# Shaping a minibinder against the molybdopterin synthase catalytic subunit

The target is the catalytic subunit of molybdopterin synthase, an enzyme of molybdenum cofactor biosynthesis. Its site spans helices, strands and loops, with methionines and aromatic rings lying among charged side chains.

Target sequence: MPRIHVQVQTEPFDPTHESTLLLAGHPDVGAMASFVGLVRGDGGLCSMELEHYPGMTESMMTRIAESAVSRFGLLGCTIIHRVGRLTVGAPIVLVLCTAAHRGTAFAAVEFVMDWLKSRAPFWKKEEFSDGRIQWVQPREQDAHSLQRWEDGQGDSPGIASPSSPAPPSKAE

The starting design is a helical minibinder of 84 residues: NKRRENLERELRSDKEMLRMGERALRKERRKYERARRELARAGGKDEELKEEVRELRGKIQFLKGMIEFFREAIEELKEEIAKA

Here is the predicted structure of the unmutated complex.
Amino acid sequence: MPRIHVQVQTEPFDPTHESTLLLAGHPDVGAMASFVGLVRGDGGLCSMELEHYPGMTESMMTRIAESAVSRFGLLGCTIIHRVGRLTVGAPIVLVLCTAAHRGTAFAAVEFVMDWLKSRAPFWKKEEFSDGRIQWVQPREQDAHSLQRWEDGQGDSPGIASPSSPAPPSKAE
Amino acid sequence: NKRRENLERELRSDKEMLRMGERALRKERRKYERARRELARAGGKDEELKEEVRELRGKIQFLKGMIEFFREAIEELKEEIAKA
């Protein structure tokens, strides 16, 4: 039975603890892939503040996790996203995917992150060292990343569908 | 059966999320239109109003995306429930 854990929180997460929880009682797991997103210090950035719509955010993240489990046959999927004020270097998101094989686990992490960056209901205010405040707009690039998954061409080369022998002809 | 009951629970939850998103969108649109009118009255020169308009446009864009997400999810759930 696949294990799904989704959480939105202000507190830091503990990747080791979350990994232990996801692996418990799952002897069939052959691989776990993880991604930790961090706040980058580009262009004088000091901090950011993330807002979300409680309830709605968690529902979207749960649907993304369920889609990943179904699409890749995952044994487990954990998504934890932080909100509130985050300084440069702070961990902001954790994605864990467990599967029988490593190619599947890696592909699933990419799938989840592409969806989170494009569809997750977070919006943010960036604060800079010179006092500027900037509201971040969705990136056109993130929308293109989702297209590869929607057309069925964004599958990992290691798990390409039987009817789709080649990966997408063009990278993002 | 248990699968059908789970799908119906998810459908009710997604419908509630959609209604919340639509209410939030209407609220932010009203704020946006007011801020735009105030900025126009200031001749387009009030930097605080410019930033407010930009913030509200961003919120509206995110809410539209969330609303579309739940609309698609609801249609898929309805189809799955009809098959169950």
């Amino acid at each position: 039975m696949p294990r799904i854990h989704v959480q939105v929180q202000t507190e830091p997460f503990d990747p080791t603890h979350e990994s232990t929880l996801l692996l418990a009682g799952h002897p069939d797991v052959g691989a776990m892939a993880s991604f930790v997103g961090l706040v980058r210090g580009d262009g004088g950035l000091c901090s950011m503040e993330l807002e979300h719509y409680p309830g709605m955010t968690e529902s979207m993240m749960t649907r993304i996790a369920e889609s990943a489990v179904s699409r890749f046959g995952l044994l487990g999927c954990t998504i934890i996203h932080r909100v509130g004020r985050l300084t440069v270097g702070a961990p902001i998101v954790l994605v864990l995917c467990t599967a029988a094989h490593r190619g599947t686990a890696f592909a699933a992490v990419e799938f989840v992150m592409d969806w989170l960056k494009s569809r997750a209901p977070f919006w943010k205010k960036e604060e800079f060292s010179d006092g500027r405040i900037q509201w971040v707009q969705p990136r056109e690039q993130d929308a293109h990343s989702l297209q590869r998954w929607e057309d069925g061409q964004g599958d990992s080369p290691g798990i390409a569908s039987p009817s789709s022998p080649a990966p997408p002809s063009k990278a993002e | 059966n248990k699968r059908r009951e789970n799908l119906e629970r998810e459908l009710r939850s997604d419908k509630e999320m959609l209604r919340m998103g639509e209410r939030a969108l209407r609220k932010e649109r009203r704020k946006y239109e007011r801020a735009r009118r105030e900025l126009a009255r200031a001749g387009g020169k009030d930097e605080e109003l410019k930033e407010e308009v930009r913030e509200l446009r961003g919120k509206i864009q995110f809410l539209k995306g969330m609303i579309e997400f739940f609309r698609e999810a609801i249609e898929e759930l309805k189809e799955e429930i009809a098959k169950a």

Its second helix makes most of the contacts, running from target Trp135 past Trp123 to Met60 and Arg63. Every structure and binding outcome described here comes from computational prediction, and none has been measured. Each step mutates the template, meaning the best design so far.

## Step 1: E51Q

Binder Glu51, on the second helix, only grazes target Ile133 and Trp135. Does removing its charge matter?

The design ranks about the same, so the template stays. Gln51 grazes the same pair, and a new salt bridge from binder Lys59 to the target's own Glu51 brings no evident benefit.

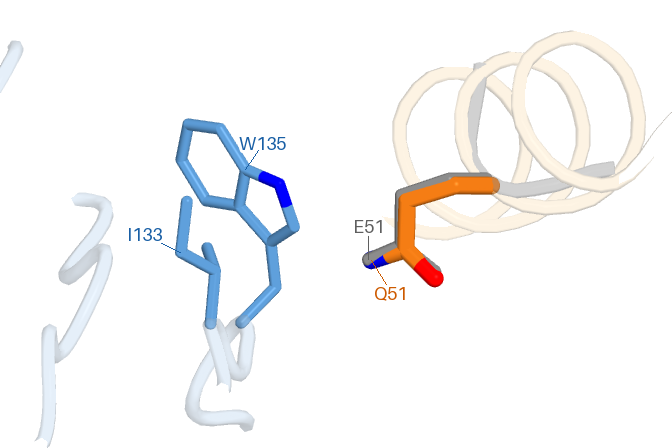
E51Q beside target Ile133 and Trp135, with the old binder laid onto the new pose, the old side chain gray, the new one orange and target residues blue. Here and below, any dashes link polar atoms that lie close in one sampled model; some don't hold up in repeat predictions, and the text doesn't count them.

## Step 2: K59E

Binder Lys59 rests against target Trp123. What happens when its charge is reversed?

The modelled interaction is essentially unchanged, and Lys59 is kept. In a shifted pose, Glu59 still meets target Trp123 and hydrogen-bonds to Tyr53, suggesting that either charge can fit here.

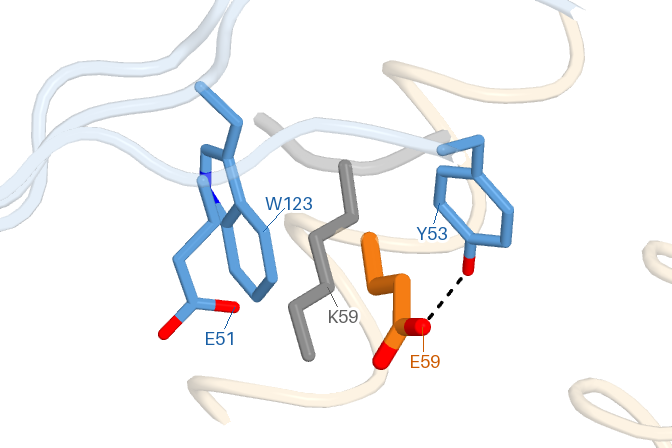
K59E with target Glu51, Tyr53 and Trp123.

## Step 3: K59Q+E76L

The same lysine beside target Trp123 now becomes glutamine, while binder Glu76, which has no steady target partner, becomes leucine. How do two neutral replacements fare?

The pair is computed to be unfavorable and is dropped. The binder cannot be placed with confidence, so no contacts explain the result. Since glutamate is tolerated at 59, loss of the positive charge alone seems an unlikely cause.

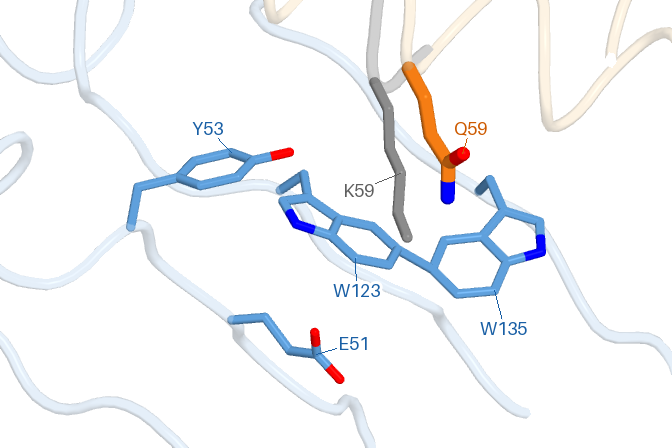
K59Q with target Glu51, Tyr53, Trp123 and Trp135.

## Step 4: M20Q+M66F

Binder Met20, on the first helix, brushes target Met56, while binder Met66, on the second, nestles against target Met56, Met60 and Pro121. What comes of trading them for an amide and an aromatic ring?

The design ranks better and becomes the template. The pose shifts, with Gln20 still brushing target Met56 and Phe66 lying against target Met56 and Met60. Binder Glu10 also leaves the like-charged target Glu66. Methionines pack well around aromatic rings, which may explain the gain, though neither mutation is tested alone.

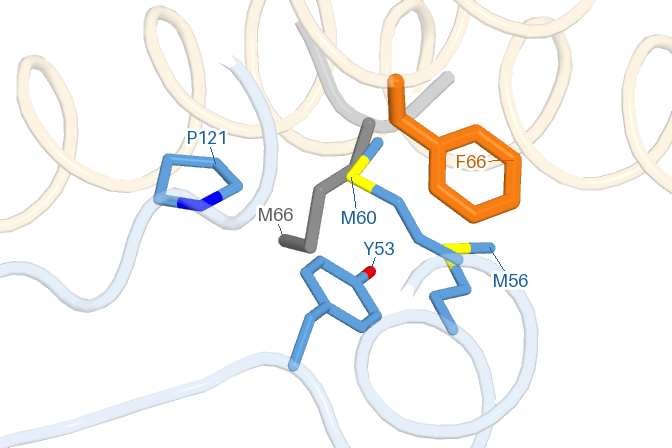
M66F with target Tyr53, Met56, Met60 and Pro121.

## Step 5: F66Y+F69L

Binder Phe66 sits on those two methionines, and binder Phe69 contacts target Met60, Arg63, Ile64, Trp115 and Arg119. What if the first gains a hydroxyl and the second shrinks to leucine?

The modelled interaction gets weaker, and both phenylalanines stay. Tyr66 keeps the methionine contacts, but Leu69 loses the ring's partners and merely skims target Ile159. That lost packing is a plausible cause, although the hydroxyl may contribute.

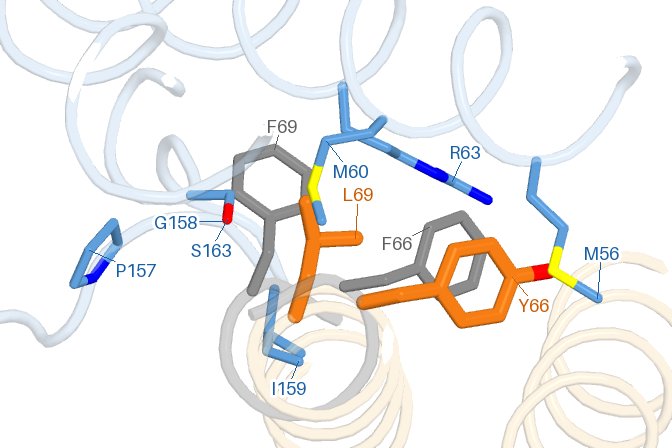
F66Y+F69L with target Met56, Met60, Arg63 and Ile159 among the residues drawn.

## Step 6: E55R+F70Y

Binder Glu55 lies on target Trp135, near the like-charged target Glu51, and binder Phe70 leans on target Met60 and Arg63. How does a charge reversal combine with an added hydroxyl?

This design ranks far better and takes over as the template. In a shifted pose, Arg55 keeps the Trp135 contact and forms a salt bridge with target Glu51. Tyr70 hydrogen-bonds to the side chain and backbone of target Ser59. Turning repulsion into attraction and giving the hydroxyl a partner may both help, but their shares cannot be separated.

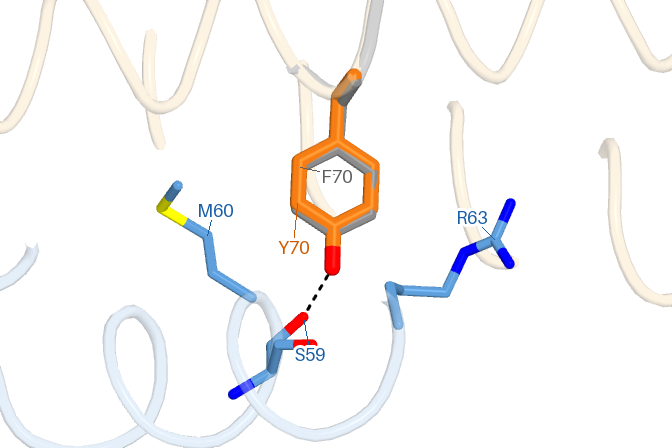
F70Y with target Ser59, Met60 and Arg63, the old binder laid onto the new pose.

## Step 7: R54A

Binder Arg54 stretches along target Trp135 and Gln137. What does trimming it to a methyl group do?

The mutation is computed to be favorable and joins the template. Ala54 still touches target Trp135 as the pose shifts, while a salt bridge between binder Glu68 and target Arg119 is among the contacts lost. The contacts do not explain the gain, though a small residue may let the helix settle more comfortably.

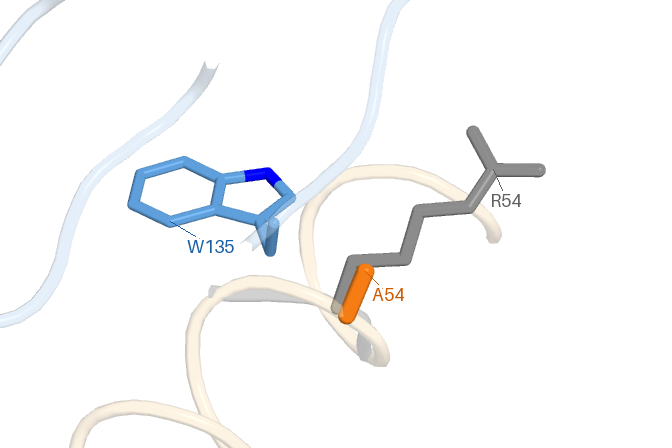
R54A beside target Trp135, the old binder laid onto the new pose.

## Step 8: E10R+F69T

Binder Glu10 has no lasting target contact, whereas binder Phe69 presses against target Met60, Arg63 and Trp115. Where do arginine and threonine leave the design?

It ranks worse and is set aside. Arg10 pairs with target Glu66 but approaches the like-charged Arg63. Thr69 loses target Trp115 and reaches Ile159 and the backbone of Ala160, and the shifted binder gives up a salt bridge to target Lys125. As in step 5, losing the ring may be costly, but a second mutation again clouds the inference.

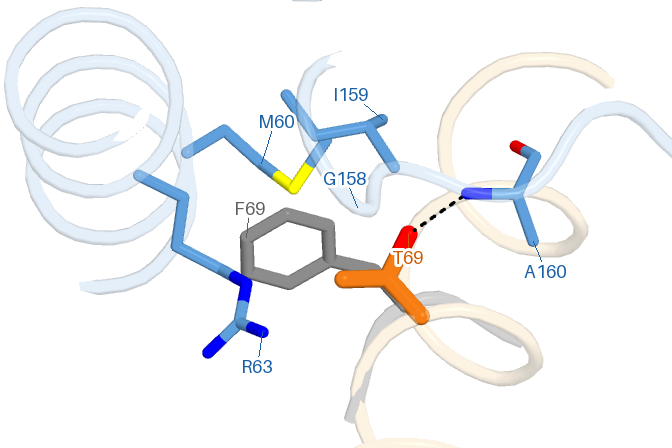
F69T with target Met60, Arg63, Gly158, Ile159 and Ala160, the old binder laid onto the new pose.

## Step 9: E72Q

Binder Glu72 forms a salt bridge with target Arg119 and touches Pro165. How does a neutral side chain of similar shape compare?

The ranking holds about level, and the template is retained. Gln72 loses the bridge and only grazes target Ile159 and Ala160. The ion pair apparently adds little, perhaps because water competes for both charges.

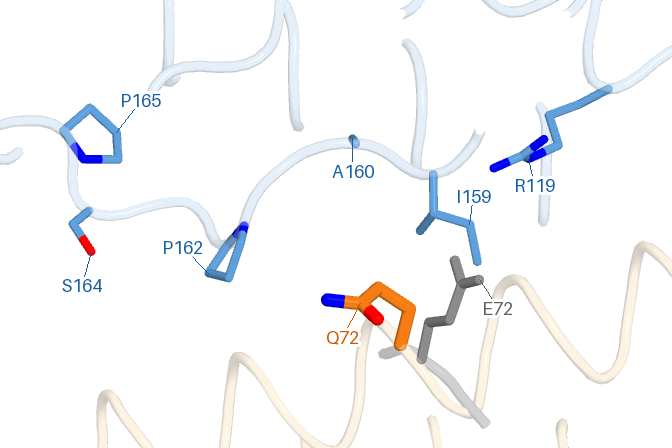
E72Q with target Arg119, Ile159, Ala160, Pro162, Ser164 and Pro165.

## Step 10: E79R

Binder Glu79, near the end of the second helix, makes no steady contact with the target. Does a longer, positive side chain change anything?

The mutation is computed to be neutral and is not kept. Arg79 finds no regular partner either.

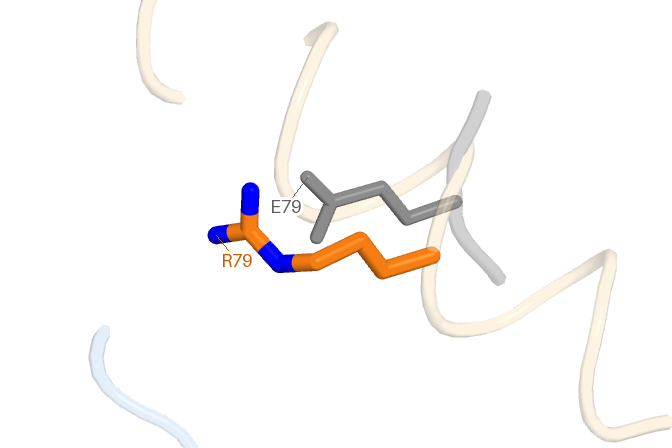
E79R, with no target residue near enough to be drawn.

## Step 11: A73Y

Binder Ala73 just reaches target Arg63. What does a large aromatic side chain do here?

The design ranks much as before, so alanine stays. Tyr73 lies against target Arg63, and binder Glu10 gains a salt bridge to that arginine while nearing the like-charged target Glu66. These effects may offset one another.

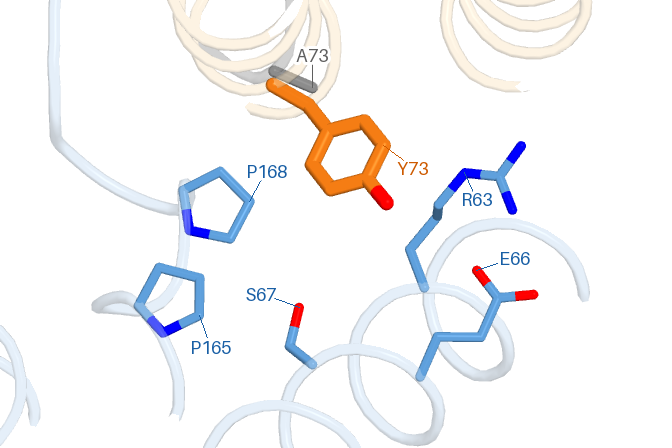
A73Y with target Arg63, Glu66, Ser67, Pro165 and Pro168.

## Step 12: E68Y+E80F

Binder Glu68 lightly touches target Arg119, and binder Glu80 has no consistent partner. What follows when both become aromatic?

The modelled interaction stays about as strong, leaving the template in place. The pose shifts, with Tyr68 against target Arg119 and Phe80 against target Pro157. Extra packing at these positions seems to count for little.

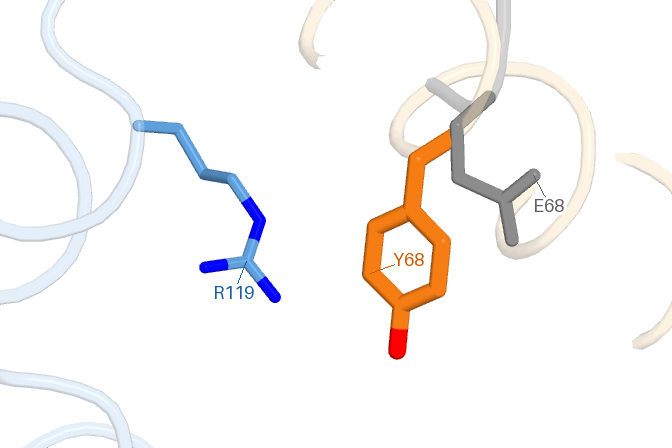
E68Y beside target Arg119.

## Step 13: F62R

Binder Phe62 sits among target Tyr53, Met56, Thr57, Met60, Pro121 and Trp123. How does a charged side chain fare in place of this ring?

The modelled interaction gets stronger, and Arg62 enters the template. It hydrogen-bonds to the backbone of target Lys117 and Phe122 and lies along Phe122, Trp123 and Pro138. Arginine probably suits the spot because its stem can pack against rings while its tip donates hydrogen bonds to backbone carbonyls. Elsewhere, the binder's first helix gains packing, while its Tyr70 loses the hydrogen bond to target Ser59.

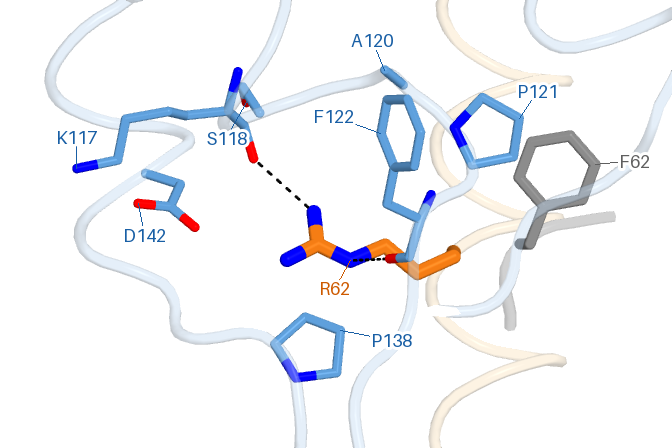
F62R with target Lys117, Ser118, Ala120, Pro121, Phe122, Pro138 and Asp142.

## Step 14: E28D+L77D

Binder Glu28 hydrogen-bonds to target Tyr53, and binder Leu77 skims target Arg63. What is the effect of aspartate at both positions?

The ranking hardly moves, and neither is adopted. The shorter Asp28 loses the hydrogen bond, while Asp77 gains a salt bridge with target Arg63, possibly an even trade.

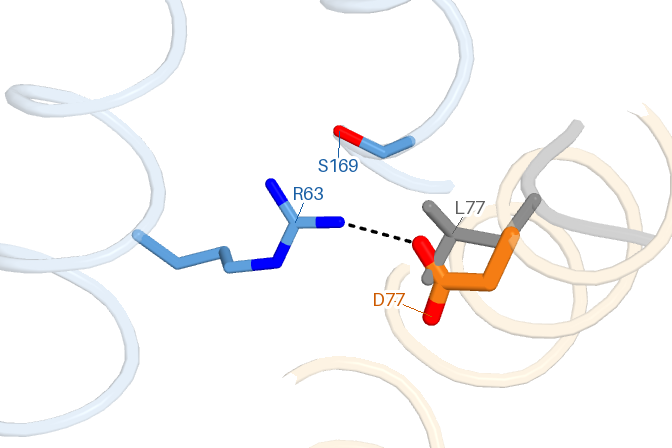
L77D with target Arg63 and Ser169.

## Step 15: Q61S+E79R

Binder Gln61 rests on target Pro138, and binder Glu79 still lacks a partner. Does serine at 61, together with arginine at 79, make a difference?

The pair is computed to be neutral, and the template stands. Ser61 keeps the contact with target Pro138 and Arg79 remains unengaged, suggesting that position 61 does not need a long side chain.

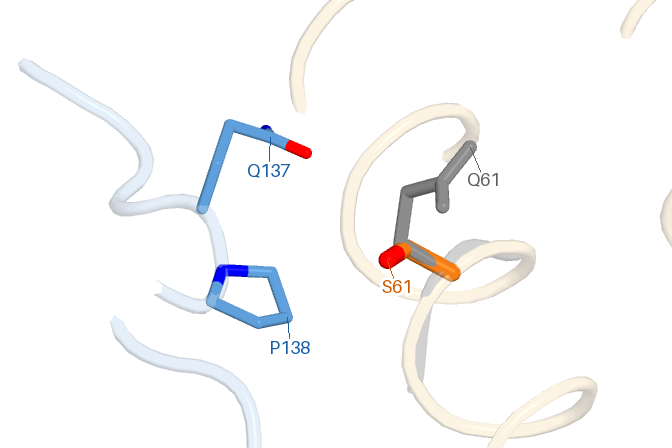
Q61S with target Gln137 and Pro138.

## The design with M20Q+R54A+E55R+F62R+M66F+F70Y

The best design is the template from step 13. It ranks far better than the start, and its interface is predicted with confidence.

Final sequence: NKRRENLERELRSDKEMLRQGERALRKERRKYERARRELARAGGKDEELKEEVARLRGKIQRLKGFIEFYREAIEELKEEIAKA

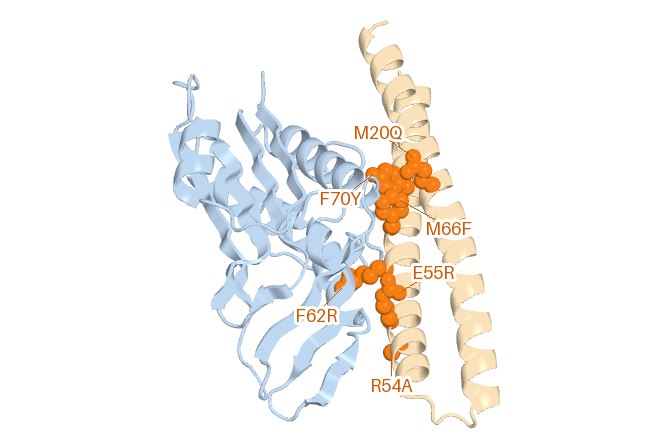
The whole final complex, with the target pale blue, the binder pale orange and side chains that differ from the start as orange spheres.

## What this target wants from a binder

The predictions favor aromatic rings against the target's methionine-rich helix. Binder Phe66 covers target Met56, Met60 and Pro121, while binder Phe69 spans target Met60, Ile64 and Trp115. Binder Tyr70 combines packing with a hydrogen bond, which in the final model goes to the backbone of target Met60.

Toward the strands, they favor arginines with specific partners: binder Arg62 for the backbone of target Lys117 and Phe122, and binder Arg55 for target Glu51. Beside target Trp135, a small alanine is preferred to arginine at binder position 54. Only the gains at 54 and 62 are isolated by single mutations.

The predictions argue against replacing the ring at binder position 69 with a smaller side chain, leaving an acid at 55, or combining K59Q+E76L, though each warning rests on paired mutations. The changes tried at binder positions 68, 72, 73, 77, 79 and 80 leave predicted binding about the same, even where they add contacts.